Design review of a minibinder against a Methanobacterium DUF488 protein

The target is a DUF488 domain-containing protein from Methanobacterium. The site combines a helical surface, where hydrophobic side chains lie among charged ones, with loops that include both ends of the chain.

Target sequence: MVRKNPKIYTLGHSNHQLEFFLKLLEDHRIEQLVDVRSAPFSKFSPHFNKNEIKQSLEERGIVYFYLGNMIGGRPSNDQYYHDGKVIYNLVEKDQKYLEGINELTELIRDKKTVIMCSEEDPHRCHRHNLITPTLKKMGFQIYHIRGNGEFEEIKERQTTLF

Starting binder, 94 residues: GREERIRRLVREIRRLLRRIFRILNRREQELDRMPQTPKTQRRIEAVLALILATMGLNWDFKAYLDEKPEPRTLEEIVEALEEYLKEAKKLAAQ

A model of the two together, with the target as the first chain:
């Protein structure tokens, strides 16, 4: 029995020039971007501010959706912090987080989707350390799009590890 | 016929999903009220992992209902949910 795991992509916007960022998405044929930044603003790269990036994406036919209020990397609840660091194990069982994950997976049914945070290195971002483990447990296959245009594939599926 | 069989499978999938989520959500709440030792944390992680796996099967089920490319047949979803129900009962009994 062959099972095709649904795919989702991730990307960090870093300080990329707008045209480079848009080309990166187009080269990977991305149809939808889901912004997962808790604070969807970039002081030094203002073309990544929420309203600006939304407009730029929509001009290129890429749908923009914001979920950073539900699945962002810096939750507002102080219970999820120890010594100033987020404890992702506590966040993953949070009701609001799980509702946001449901919304995310509904958004990807028809469209090739990327989730976006600020950090280019996925290993420093909640997209890798929080969202990816959750999606793998749900059976999704995750690919990190790197700033050099290459993929970093995160293990194929989570159907059976034993 | 075939239409009747599909209706039975859809009803069974919905029944299994409701039961699994009820068991797991109740168990997660019980574990949250216990002292948070490493053993309790591992049990919470196991319950959460099964909740997420069940959400994934629900996602597969909805793809079938929406006539989208489906990763699994309704029969395969039922079989997996029956396994998950057994595991949910095991986790709740620990």

All structures and effects on binding described here come from computational prediction, not laboratory measurement.

Helix 2 supplies most of the starting interface. Its Leu48 rests against target Glu92 and Lys93, its Leu52 and Met55 meet target Met138, and its Trp59 lies among target Pro6, Thr105, Ile108, Arg109 and Phe140. Each variant is made from and compared with the reference, the best design up to that point.

1. Histidine in place of Tyr64, in helix 2, is predicted to be beneficial. Neither side chain holds a steady contact with the target, although binder Tyr84 now meets target Phe162. The effect may be indirect, and the contacts do not establish its cause. His64 is carried forward.

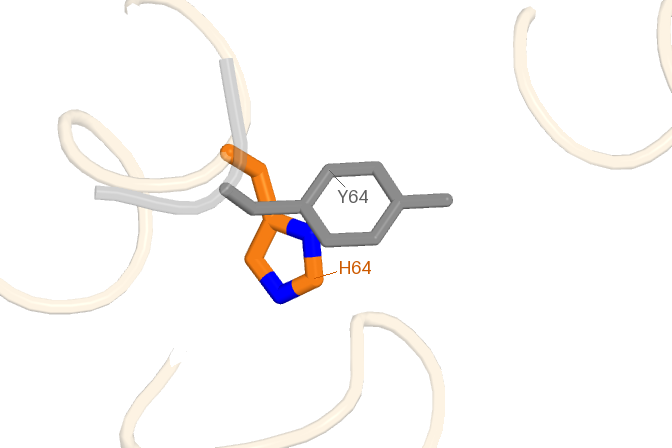
Histidine (orange) replaces binder Tyr64 (gray), with no target residue, blue in other close-ups, near enough to be drawn. Dashes in these pictures mark polar contacts in a single prediction; a bond that most other predictions lack is treated as absent in the text.

2. With aspartate in place of Ala49, in helix 2, the variant ranks about the same. Alanine only grazes target Lys137, whereas aspartate forms a salt bridge with it. Elsewhere, binder Asp66 pairs with target Arg109, but binder Trp59 loses some contacts and binder Lys68 loses its salt bridge to target Asp110. Gains and losses may cancel, and the reference keeps Ala49.

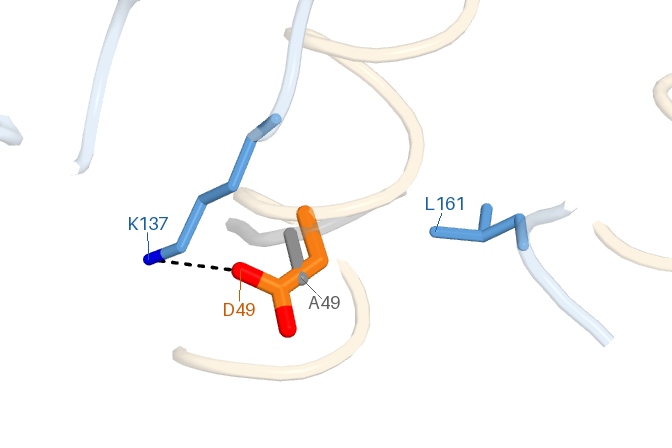
Aspartate in place of binder Ala49, with target Lys137 and Leu161.

3. Arginine in place of Glu45, in helix 2, is predicted to destabilize the complex greatly. The glutamate makes only marginal contact with target Asn89, and the variant cannot be placed reliably on the target. The substitution reverses a charge, but so slight a contact does not explain the result. Glu45 stays.

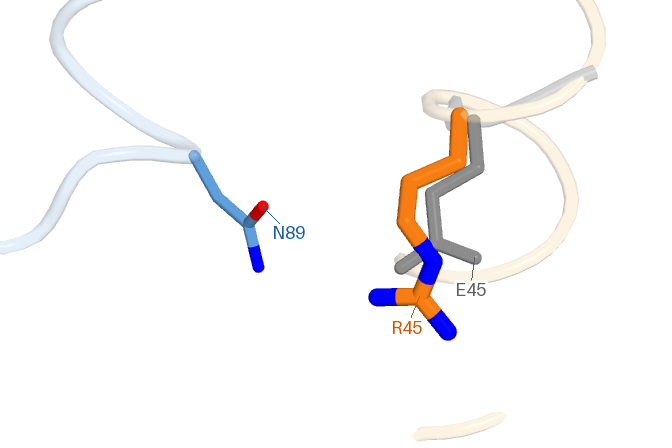
Arginine in place of binder Glu45, overlaid on the reference pose near target Asn89.

4. Tryptophan in place of Leu57, in helix 2, makes the modelled interaction stronger. Leucine has no lasting contact, while the larger indole reaches target Val2 and Arg3. Binder Trp59 and Asp60 also engage target Lys4, though some contacts with target residues 108 to 110 lapse. The ring plausibly gives the target's N-terminal segment a broad surface to settle against. This variant becomes the reference.

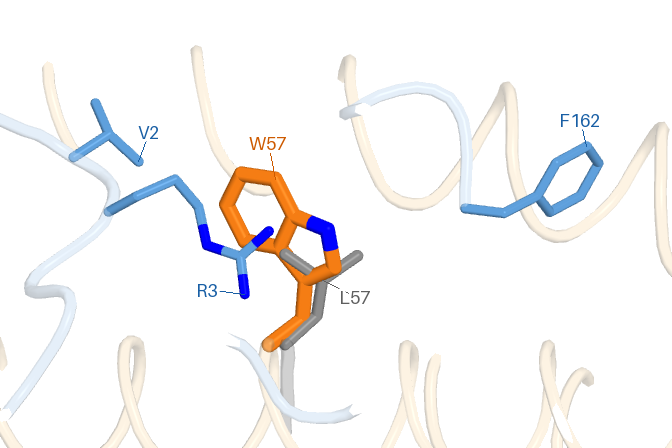
Tryptophan in place of binder Leu57, with target Val2, Arg3 and Phe162.

5. Arginine in place of Glu45, now with Trp57 present, ranks far worse. In this reference the glutamate has no steady target partner, and the variant yields no dependable binding geometry. No lost contact accounts for the drop, and the substitution is set aside.

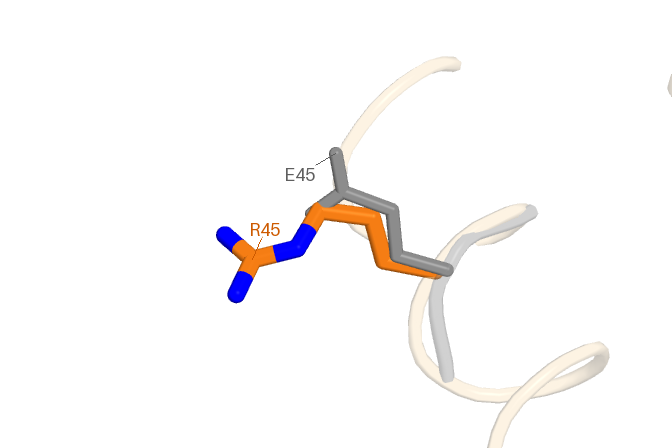
Arginine in place of binder Glu45, overlaid on the reference pose with no target residue in drawing range.

6. Tryptophan in place of Leu50, in helix 2, is predicted to be strongly deleterious. Leu50 does not consistently touch the target, and the variant's position is uncertain. A bulky ring might disturb packing among the binder's own helices, but the interface offers no explanation. Leucine remains.

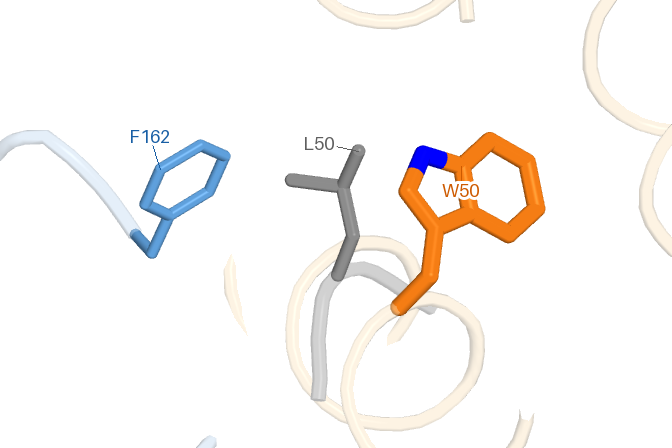
Tryptophan in place of binder Leu50, overlaid on the reference pose near target Phe162.

7. With tryptophan in place of Gly56, in helix 2, the modelled interaction gets much weaker. Glycine lightly brushes target Arg3 and Met138, and no reliable arrangement emerges once it is replaced. The helix probably passes too close to the target here to admit a large side chain. The reference keeps Gly56.

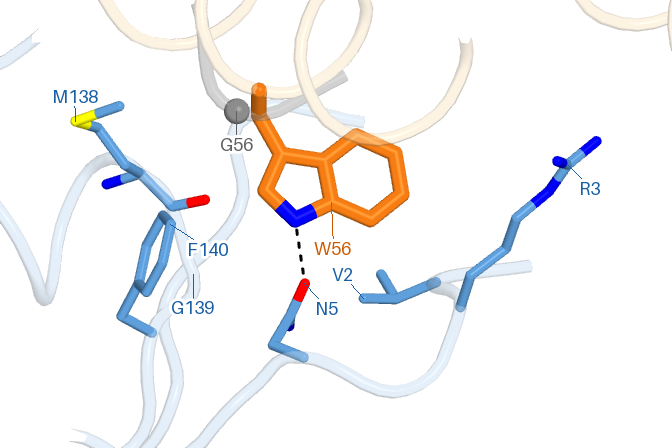
Tryptophan in place of binder Gly56, with target Val2, Arg3, Asn5, Met138, Gly139 and Phe140.

8. Tyrosine in place of Trp57 ranks far worse. The tryptophan lies against target Val2 and Arg3, whereas the tyrosine variant has no well-defined placement. An aromatic ring alone appears insufficient, which suggests that the size or shape of the indole matters. Trp57 is retained.

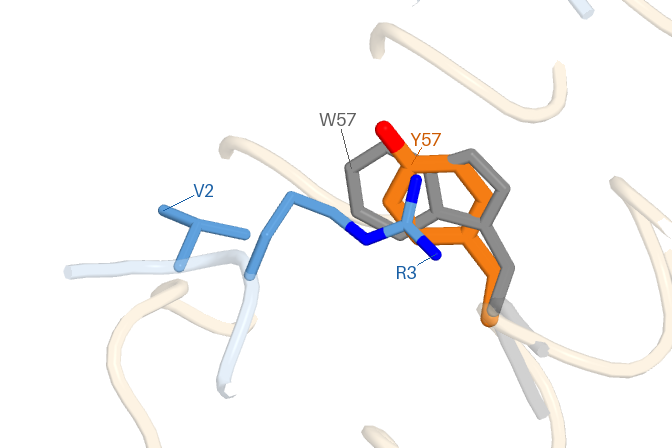
Tyrosine in place of binder Trp57, overlaid on the reference pose beside target Val2 and Arg3.

9. Arginine in place of Asp60, in helix 2, is predicted to destabilize the complex. Aspartate forms a salt bridge with target Arg3 and a hydrogen bond to the backbone of target Lys4. Arginine instead bonds to the target backbone at Met138 and Gly139 and pairs with target Glu156, while binder Trp59, Ala63 and His64 lose contacts with the target's N-terminal segment. The new bonds apparently do not repay that loss, so Asp60 stays.

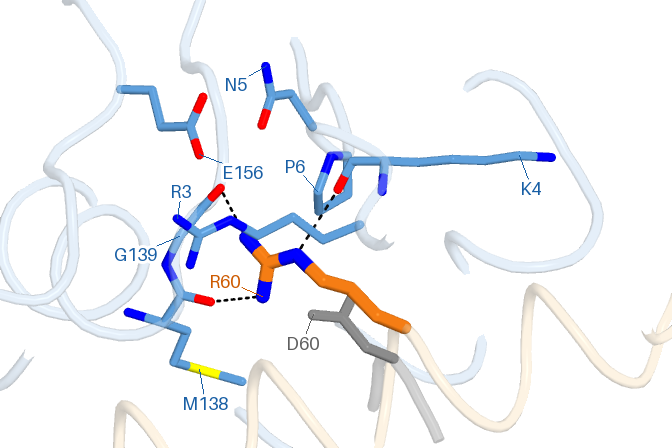
Arginine in place of binder Asp60, with target residues including Arg3, Lys4, Met138, Gly139 and Glu156.

10. This variant has aspartate in place of Glu28, alanine in place of Leu48, serine in place of Glu67 and histidine in place of Tyr84, and it ranks far worse. In the reference, Glu28 in helix 1 skims target Lys93, and Tyr84 in helix 3 meets target Leu161. In helix 2, Leu48 covers target Glu92 and Lys93, and Glu67 pairs with target Lys4. The variant has no trustworthy pose. Lost packing and a lost charge pair may both contribute, but no single substitution can be blamed and none is kept.

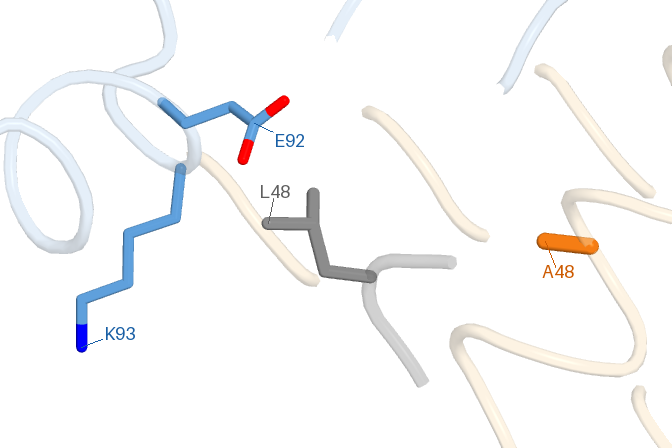
Alanine in place of binder Leu48, overlaid on the reference pose beside target Glu92 and Lys93.

11. Alanine in place of Asp60 weakens the modelled interaction. Alanine touches target Phe162 but cannot make the polar bonds to target Arg3 and Lys4, and binder Trp57, Trp59 and Ala63 also lose packing against that pair. Taken with variant 9, this suggests that the carboxylate holds the target's N-terminal segment in place for its neighbours. The reference is unchanged.

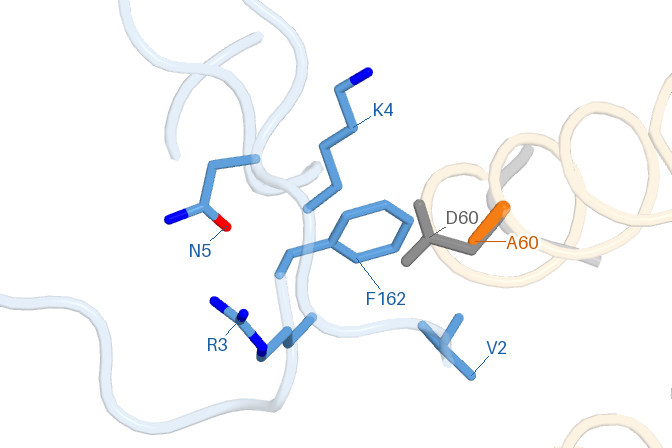
Alanine in place of binder Asp60, with target Val2, Arg3, Lys4, Asn5 and Phe162.

12. Tryptophan in place of Leu48 is predicted to be deleterious. The ring keeps contact with target Lys93 but trades target Glu92 for Leu98, and binder Glu45 gains a hydrogen bond to target Asn89. Leucine, which is retained, may simply fit better along the nonpolar stems of target Glu92 and Lys93.

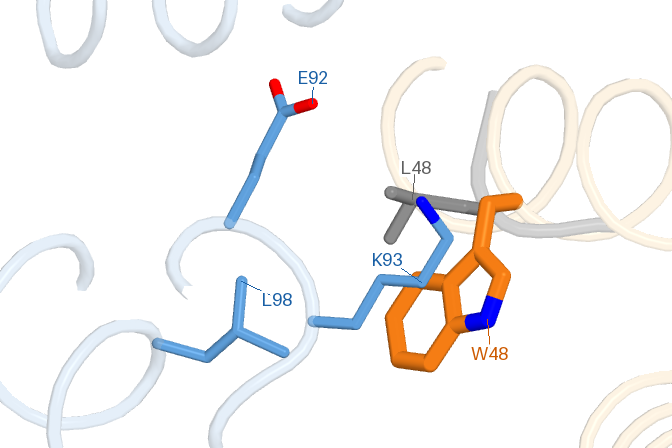
Tryptophan in place of binder Leu48, with target Glu92, Lys93 and Leu98.

13. Aspartate in place of Glu76, in helix 3, is predicted to be neutral. Both acids rest against target Val2, so this contact seems to tolerate a side chain one carbon shorter. The reference keeps Glu76.

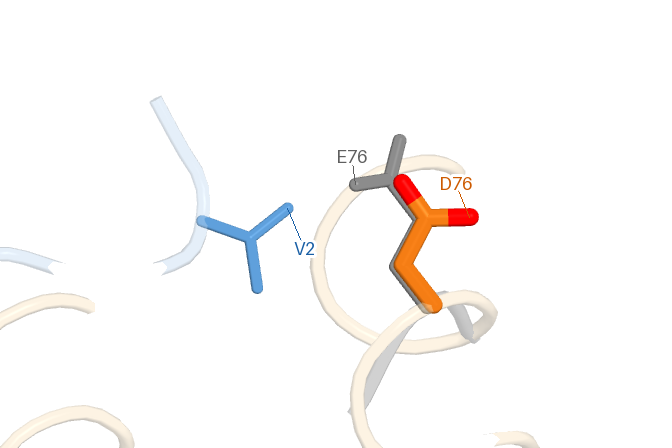
Aspartate in place of binder Glu76, with target Val2.

14. With phenylalanine in place of Trp59, in helix 2, the modelled interaction gets far weaker. Tryptophan contacts target Lys4, Pro6, Thr105, Arg109 and Phe140 and hydrogen-bonds to the backbone of that threonine. Phenylalanine is smaller and has no ring NH to donate, either of which could explain why the variant finds no convincing position. Trp59 stays.

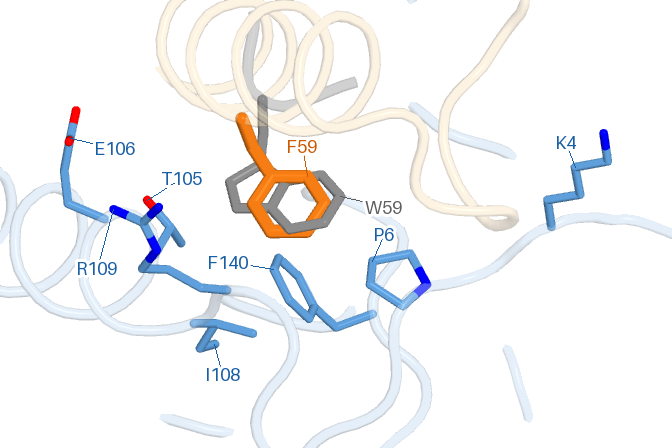
Phenylalanine in place of binder Trp59, with target residues including Lys4, Pro6, Thr105, Arg109 and Phe140.

15. Histidine in place of Leu50, leucine in place of Lys62, asparagine in place of Glu67 and glycine in place of Glu87 are together predicted to destabilize the complex severely. The variant's placement is unreliable, and it lacks the charges for two salt bridges from helix 2: Lys62 to target Glu106 and Glu67 to target Lys4. Leu50 and Glu87 have no steady target contacts, though their replacements could unsettle the fold, with glycine loosening helix 3. These effects cannot be separated, and the set is dropped.

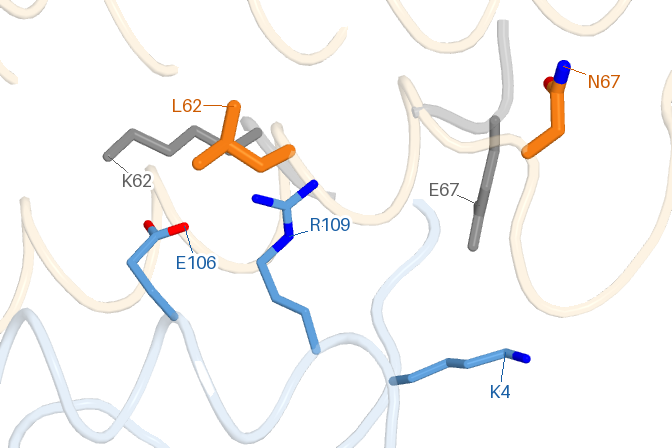
Leucine and asparagine in place of binder Lys62 and Glu67, with target Lys4, Glu106 and Arg109.

16. Leucine in place of Glu28, arginine in place of Glu45, aspartate in place of Ala49 and isoleucine in place of Ala80 are together predicted to stabilize the complex. Positions 45 and 49, previously without steady contacts, now form salt bridges: Arg45 with target Glu92, and Asp49 with target Lys137. Leu28 only grazes target Lys93, as glutamate does, and position 80 in helix 3 still has no steady partner. On earlier references, Arg45 alone ranks far worse and Asp49 alone makes no difference. Arg45 lies near the like charge of target Lys137, so Asp49, one helical turn away, may offset a repulsion. That remains an inference, since Leu28 and Ile80 could also contribute. All four are carried forward.

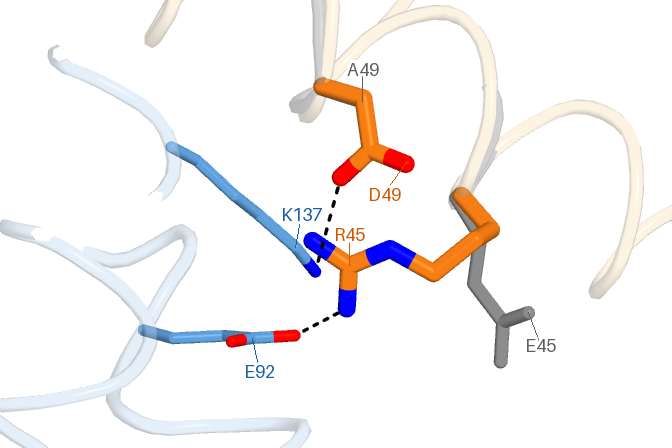
Arginine and aspartate in place of binder Glu45 and Ala49, with target Glu92 and Lys137.

Variant 16 is the best design overall. It carries Leu28, Arg45, Asp49, Trp57, His64 and Ile80, ranks far better than the start and has a confidently predicted interface.

Final binder: GREERIRRLVREIRRLLRRIFRILNRRLQELDRMPQTPKTQRRIRAVLDLILATMGWNWDFKAHLDEKPEPRTLEEIVEILEEYLKEAKKLAAQ

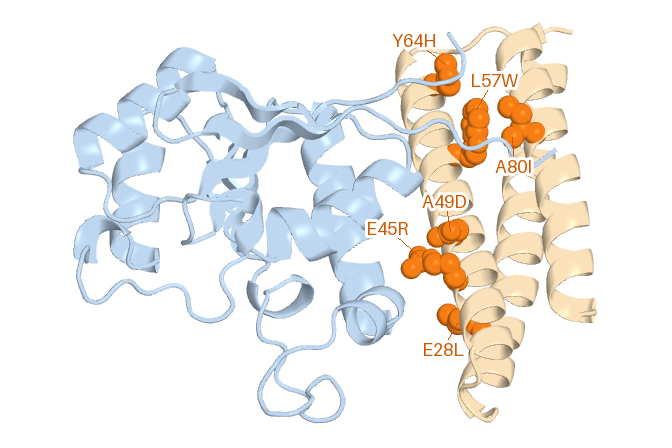
The final complex, with the target pale blue, the binder pale orange and side chains that differ from the start as orange spheres.

The predictions favor a binder that presents helix 2 to both the target's helical surface and its N-terminal segment. The best-supported choices are tryptophan at 59, between target Pro6 and Thr105, tryptophan at 57 against target Val2 and Arg3, and aspartate at 60 for target Arg3 and Lys4. Leucine is preferred to tryptophan at 48. Binder Leu52 and Met55 supply further hydrophobic contact, though neither is varied here.

Around this core, the favored design matches charges: binder Asp32, Arg45, Asp49, Lys62, Asp66 and Glu67 pair with target Lys93, Glu92, Lys137, Glu106, Arg109 and Lys4, respectively. The individual worth of these pairs is unresolved, and an added salt bridge does not guarantee a predicted gain. The predictions disfavor smaller aromatics at 57 or 59, tryptophan at 50 or 56, arginine or alanine at 60, and arginine at 45 introduced on its own.